# Reading mutations in a nanobody against a YCII-related protein

The target is a YCII-related domain-containing protein from Pseudomonadota.

Target sequence: MNDYIILMLNDAPGGGDWDCYIAGLRQTGHFDGGSSIGDGVRLRKGDADQPAGLAVTGFLHVRAASIDDAKRYLAGNPDYEAGGSVEIRELPRG

Starting nanobody, numbered sequentially along its chain: QVQLQESGGGLVQAGGSLRLSCAASGSISRFNRVGWYRQAPGKQREFVAISRRSITIYAGSVKGRFTISRDNAKNTVYLQMNSLEPEDTAVYYCNVERNFSSYWGQGTQVTVSA

Structure prediction before any mutation:
């Protein structure tokens, strides 16, 4: 089993049933948590602070056999099902 | 548990304006998405306007006529509706989302007469 992060991007209209979707993920036994991603700050040594980028609105950490297997977690995802973009990326193990 | 209460609906003639308010029982600054949805009789609920931090998305049928805003100090989300048309007649619902939890208000009726 490998670790993957699912990133919801900032283009979904919303209004879906997140409670139902998250409950389904928990029942798989392969969901390790997630959160909405809010406002923040971008920092660079020697520069003035800037607002954080707005590309992502939330993440989900899942385990799967491969990136192709991880795609099954998009079924019922409220952002994805509403036509929003999601990314799945591997979290390398140390 | 967050509770939402919409207000400001009513009867208005075509071409008129209304401002809807949605008062939240908790801080709305903690929600990553706030929005307005509507449902006309016999139709499915559809999105109207969504606000996410600095990005705003409008349904095509309301773009240029409706404006979503929020006042974090008052924990209130607003929908300014201008140039109203009979087709805008619906129950309007407020929705907020955080940490994959979604909260809905009870709705406020907007009726636009010809």
């Amino acid at each position: 089993m490998n670790d993957y992060i699912i990133l919801m991007l900032n283009d979904a209209p919303g209004g879906g049933d997140w409670d139902c979707y998250i409950a389904g993920l928990r029942q798989t036994g392969h969901f390790d948590g997630g959160s909405s991603i809010g406002d923040g700050v971008r920092l660079r040594k020697g520069d003035a602070d800037q607002p954080a980028g707005l590309a992502v609105t939330g993440f989900l950490h899942v385990r799967a056999a491969s990136i192709d297997d991880a795609k099954r977690y998009l079924a019922g995802n409220p952002d994805y099902e509403a036509g929003g973009s999601v990314e799945i990326r591997e979290l390398p193990r140390g | 548990q967050v509770q939402l209460q919409e207000s400001g609906g009513g009867l208005v003639q075509a071409g008129g304006s209304l401002r809807l308010s949605c008062a939240a029982s908790g801080s709305i600054s903690r929600f990553n998405r706030v929005g307005w949805y509507r449902q006309a009789p016999g139709k499915q609920r559809e999105f109207v306007a969504i606000s996410r931090r600095s990005i705003t998305i409008y349904a095509g049928s309301v773009k240029g006529r409706f404006t979503i805003s929020r006042d974090n100090a008052k924990n209130t989300v607003y929908l300014q509706m201008n140039s109203l048309e009979p087709e805008d007649t619906a129950v309007y619902y407020c929705n907020v989302e955080r940490n994959f939890s979604s909260y809905w208000g009870q709705g406020t009726q907007v009726t636009v007469s010809a």

All structures and mutation effects described here come from computer prediction, not from measurement.

## N to Q at position 95

The starting nanobody, our first reference, has no reliably modelled pose, so its N95 in CDR3 has no known contacts. Is N to Q expected to increase affinity?

No change is expected. The longer amide leaves the pose just as uncertain, and N95 stays.

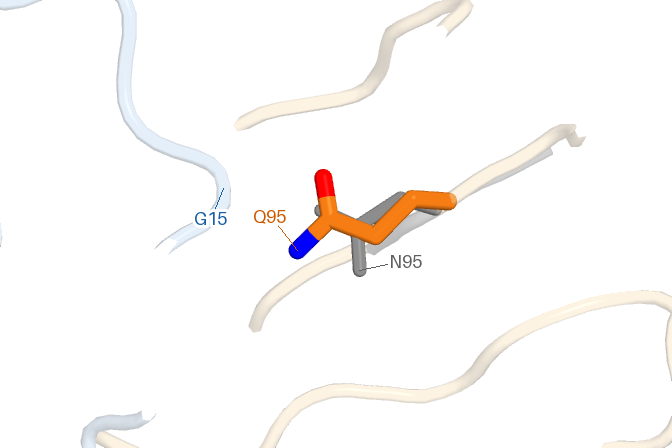
N to Q at position 95 near target G15, with the old side chain gray, the new one orange and target residues blue. In every panel, a dashed line is a polar contact in that particular model; the text counts only contacts that most of the models share.

## R to L at position 53

R53 in CDR2 likewise has no known partners. Is predicted binding better, worse or the same with L?

Better, and this mutant becomes the reference. A credible pose appears, with L53 resting against target G38, D39 and T57. A compact hydrophobic side chain probably settles on this surface more readily than a long, charged one.

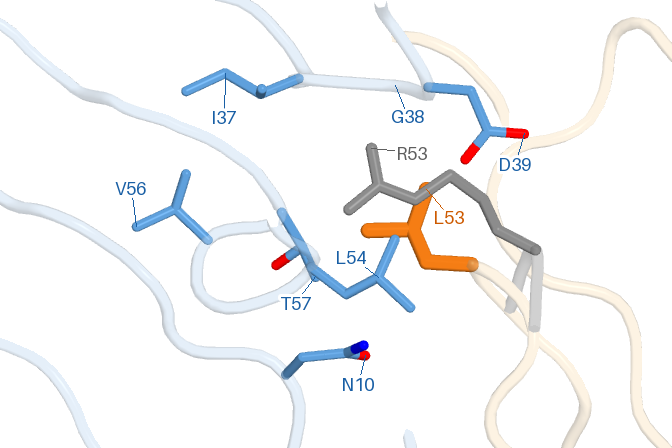
R to L at position 53, with target G38, D39 and T57 among the residues shown.

## R to Q at position 52

Binder R52, also in CDR2, hydrogen-bonds to target N10 and the backbone of L9 and A12, and lies against target T57. Is Q a predicted improvement?

Yes, and it is carried forward. Q52 keeps only the T57 contact, while binder E97 gains a hydrogen bond to target W18. The site may prefer a neutral side chain, even at the cost of arginine's hydrogen bonds.

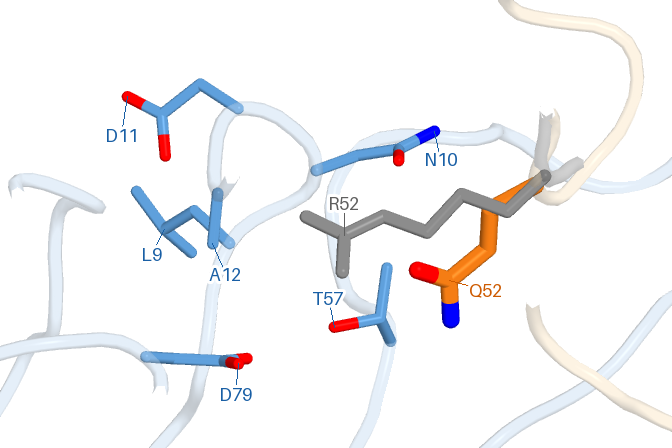
R to Q at position 52 beside target L9, N10, A12 and T57.

## S to R at position 101

In CDR3, S101 only grazes target W18 and D19. Should R be avoided here?

Not necessarily; it is predicted to be neutral. R101 forms a salt bridge with target D19, but binder N32 loses its hydrogen bond to target S36, and the two may cancel. The reference keeps S101.

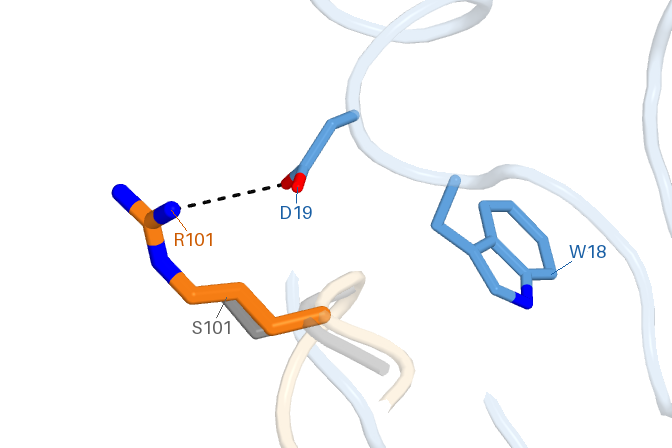
S to R at position 101 next to target W18 and D19.

## R to K at position 33 and L to R at position 53

Binder R33 in CDR1 touches target G14 and forms a salt bridge with D79, while binder L53 covers target G38, D39 and T57. Does predicted binding survive K at 33 together with R at 53?

No, it weakens sharply, and no dependable pose remains. Restoring R53 undoes an earlier gain and could be enough to explain this, so we cannot judge K33 alone. Neither mutation is kept.

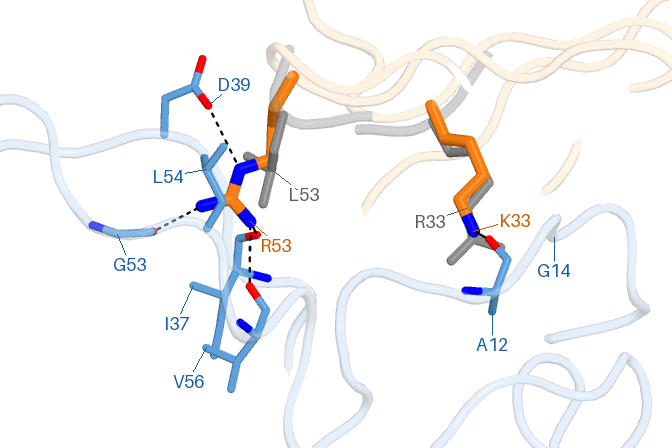
R to K at position 33 and L to R at position 53, with nearby target residues including G14, D39 and L54.

## Q to F at position 52

Binder Q52 leans on target T57. Is F expected to increase affinity?

No; a large decrease is expected, and the placement of the nanobody becomes uncertain. A rigid, nonpolar ring may fit poorly where glutamine can flex beside the target's polar groups.

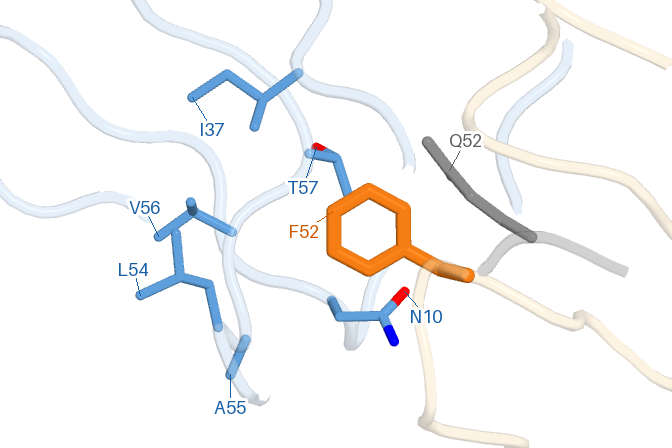
Q to F at position 52 near target N10, V56 and T57.

## L to A at position 53

Binder L53 still spans target G38, D39 and T57. How does a mutant with A compare in predicted binding?

It is worse. A53 merely brushes target D39, suggesting that removing the charge is only part of the story: the side chain also needs enough reach.

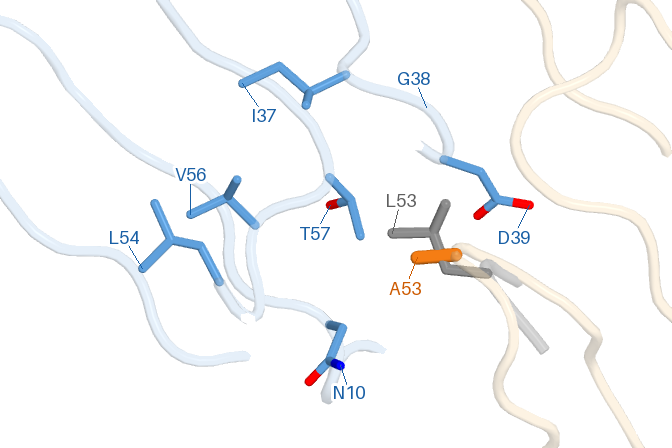
L to A at position 53 facing target G38, D39 and T57.

## L to Y at position 53

Is Y, a larger side chain, predicted to improve on L53 at that same patch?

No, it is a step backward. Y53 meets target G38 and D39 but misses T57. Its flat ring seems to match the surface less well than leucine's branched tip.

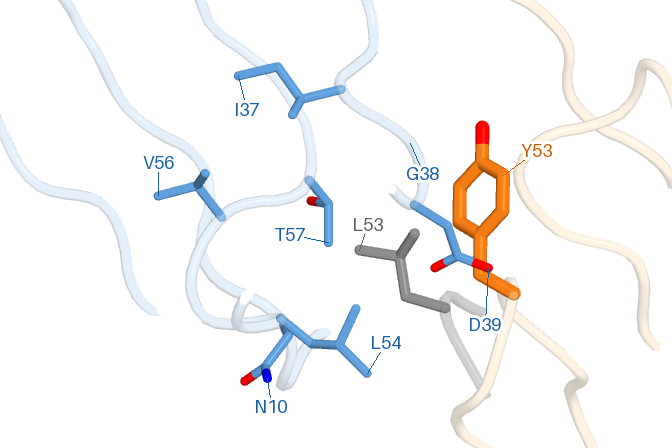
L to Y at position 53, shown with target G38, D39, L54 and T57.

## I to V at position 50

Binder I50 in CDR2 sits against target P13. Should trimming it to V be avoided?

No, it boosts predicted binding, and V50 joins the reference. It touches the same proline, so the contacts do not explain the gain. Perhaps the smaller side chain allows a closer fit.

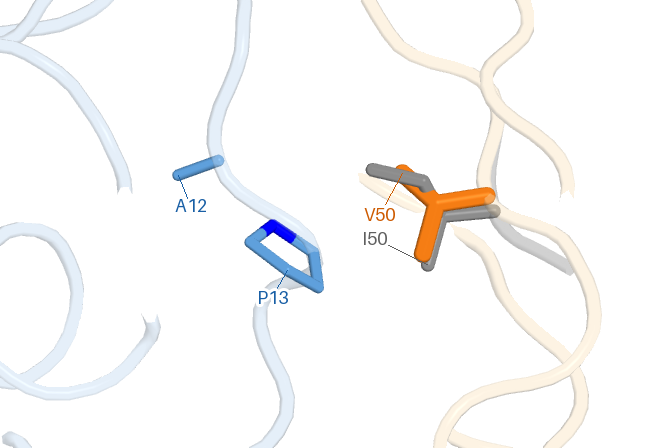
I to V at position 50 beside target A12 and P13.

## F to D at position 100

F100 in CDR3 nestles among target M8, W18, I22, G34, S35 and L60, between a helix and the strands. Does predicted binding come through a change to D intact?

No, it falls steeply, leaving no trustworthy pose. Aspartate would bring a charge into a largely hydrophobic pocket while filling much less of it, a likely double penalty.

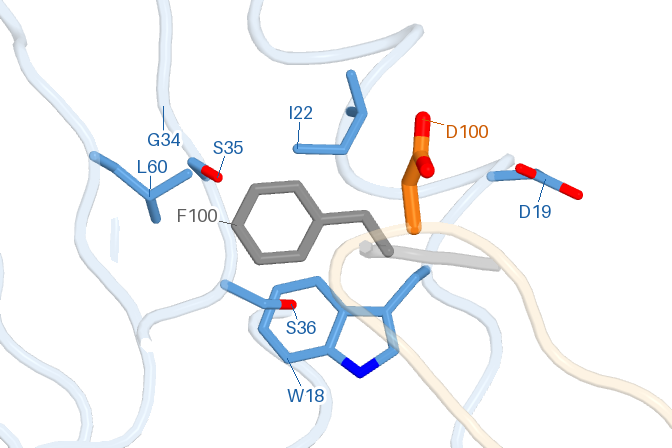
F to D at position 100, overlaid on the earlier design's pose near target W18, I22 and L60.

## L to V at position 53

In the current reference, binder L53 touches target G38, D39 and L54. Is V expected to raise affinity?

No; a decrease is expected. V53 reaches only G38, and binder I55 loses contact with target L54. Binder Q52 also rearranges, giving up target T57 and its own backbone bond to N10 for hydrogen bonds to the backbone of target N10 and A12. Like alanine, valine appears too short.

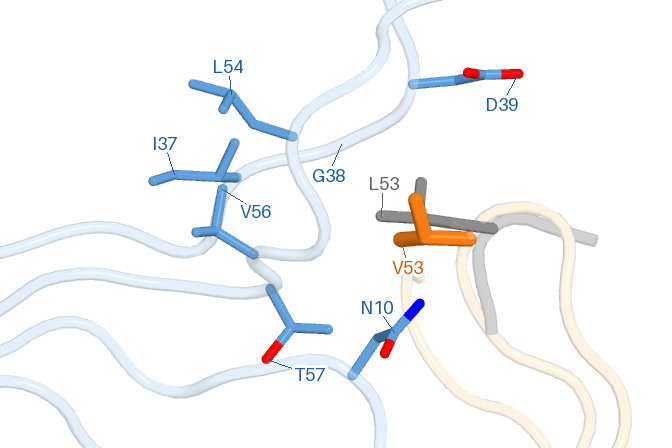
L to V at position 53 opposite target G38, D39 and L54.

## Q to K at position 52

Binder Q52 rests on target T57, and its backbone hydrogen-bonds to target N10. Would K be predicted to bind better, worse or the same?

Much worse. K52 touches target N10 and T57 and hydrogen-bonds to the backbone of A12. Binder L53 picks up target N10, while binder I55 loses target L54. These contacts hardly explain so large a drop, but both K and R trail Q, which suggests that positive charge is unwelcome here.

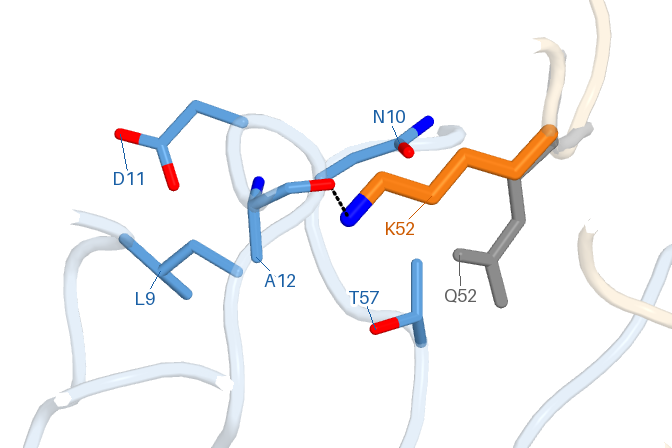
Q to K at position 52 among target N10, A12 and T57.

## R to I at position 98

R98 in CDR3 makes no lasting contact with the target. Is I a predicted improvement?

No, it is on par, and R98 stays. I98 does not engage the target either, which probably explains the tolerance, although binder N99 gains a hydrogen bond to target S36.

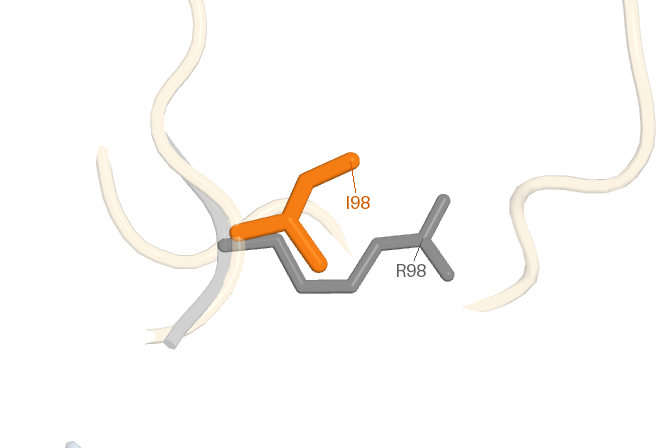
R to I at position 98, with no target residue near enough to draw.

## R to E at position 33

Binder R33 lies against target G14 and pairs with D79. Should E be avoided in its place?

Yes, predicted binding drops heavily, and the pose is no longer reliable. Reversing the charge presumably turns attraction to target D79 into repulsion.

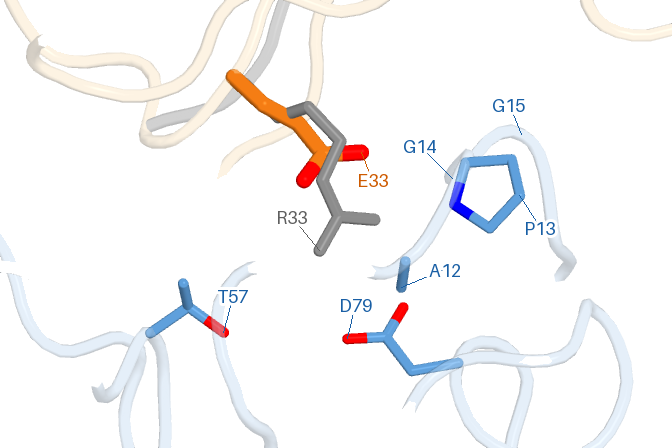
R to E at position 33, overlaid on the earlier design's pose near target G14 and D79.

## E to K at position 97

E97 in CDR3 hydrogen-bonds to the backbone of target G15. Does predicted binding hold up with K?

No, it weakens greatly, with no convincing pose. Glutamate can accept a hydrogen bond from a backbone NH and lysine cannot, so this glycine-rich target loop probably loses a partner.

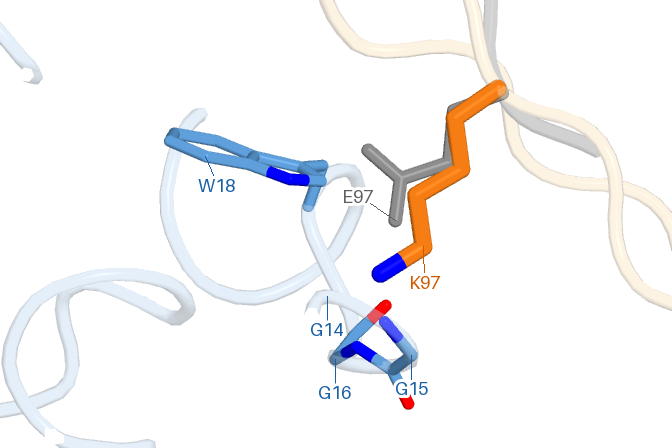
E to K at position 97, overlaid on the earlier design's pose beside target G14, G15, G16 and W18.

## F to R at position 100

Binder F100 occupies the pocket lined by target M8, W18, I22 and L60. Is R expected to increase affinity?

No; a large decrease is expected, and the pose becomes doubtful. Arginine has plenty of bulk, so together with the aspartate result this suggests that the pocket rejects charge of either sign.

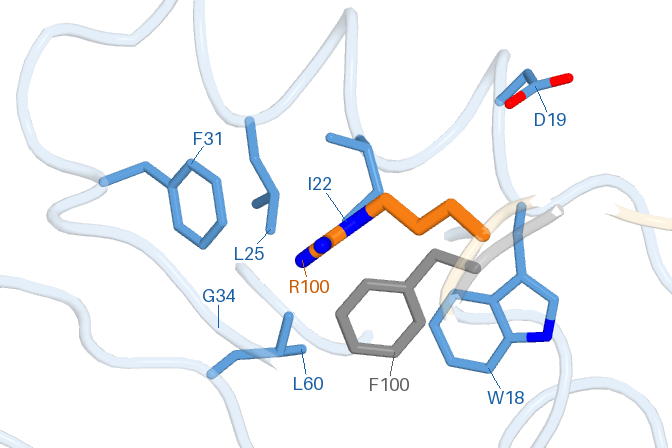
F to R at position 100, overlaid on the earlier design's pose near target W18, I22, F31 and L60.

## N to D at position 32 and I to R at position 57

Binder N32 in CDR1 touches and hydrogen-bonds to target S36, and binder I57 in CDR2 rests on target D11. With D at 32 and R at 57, is predicted binding better, worse or the same?

Better, and both enter the reference. D32 keeps the hydrogen bond to S36, and R57 still lies against D11. Binder S102 gains a hydrogen bond to the backbone of target G16, while the backbone of binder N99 loses one to target S36.

Arginine may suit the acidic D11, though no salt bridge is modelled, and aspartate may be a stronger acceptor for S36. Since the mutations came together, neither can take the credit.

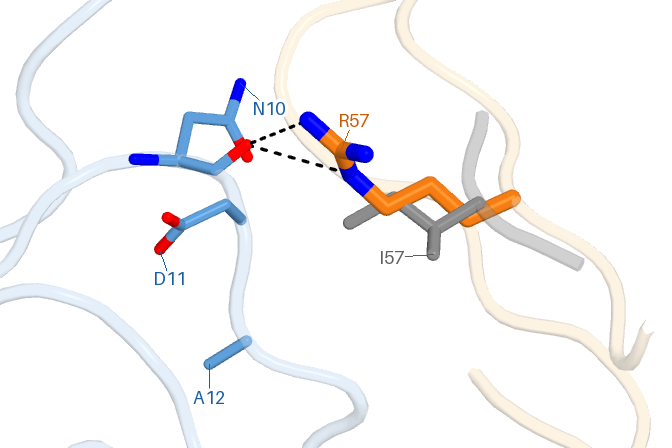
I to R at position 57 beside target N10, D11 and A12.

## F to L at position 100

Binder F100 contacts target M8, W18, I22, G34, S35 and L60. Is L predicted to improve on it?

No, it is about level, so F100 stays. L100 keeps all but M8 and L60. Binder S102 gains a hydrogen bond to the backbone of target W18, and binder E97 loses its bond to that of target G15. Set against the charged mutants, this suggests that hydrophobic character matters more here than an aromatic ring.

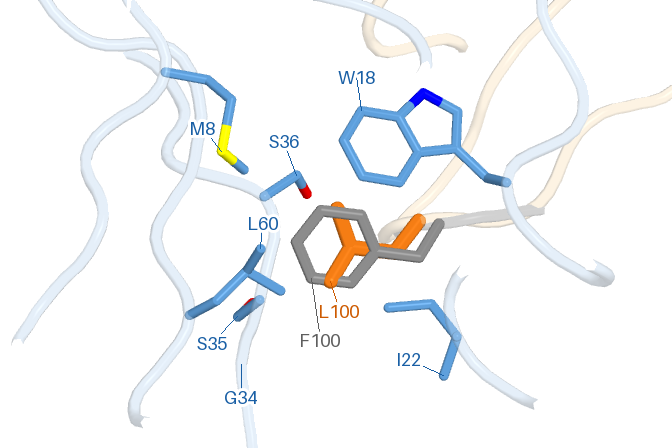
F to L at position 100 amid target M8, W18, I22 and L60.

## What this target wants from a binder

The best design carries D32, V50, Q52, L53 and R57. It has a confidently modelled interface and is predicted to bind far better than the starting nanobody.

Final sequence: QVQLQESGGGLVQAGGSLRLSCAASGSISRFDRVGWYRQAPGKQREFVAVSQLSITRYAGSVKGRFTISRDNAKNTVYLQMNSLEPEDTAVYYCNVERNFSSYWGQGTQVTVSA

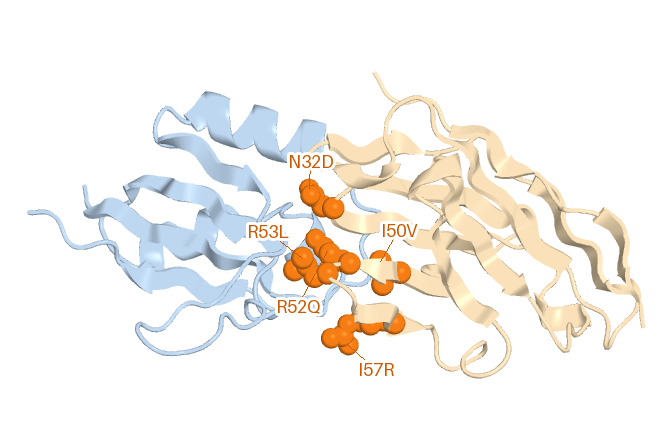
The final complex, with the target pale blue, the binder pale orange and side chains that differ from the start as orange spheres.

The predictions favor a sizeable hydrophobic side chain, F or L, at binder position 100, in the pocket by target W18 and I22. They also favor R33 paired with target D79, and E97 accepting hydrogen bonds from target W18 and the G15 backbone.

In CDR2, they favor leucine at 53 against target G38, D39 and L54, neutral glutamine at 52 against target T57, and valine over isoleucine at 50 against target P13. Binder D32 at target S36 and binder R57 at target D11 are supported only as a pair. Framework residues Y37, F47 and W104 also line the target's P13 to G15 loop, but were never varied.

The predictions argue against charge at binder position 100, reversed charge at 33 or 97, a positive or bulky aromatic residue at 52, and shorter, aromatic or positive replacements for L53. An extra salt bridge or hydrogen bond, as seen at 101 and 52, is no guarantee of better predicted binding.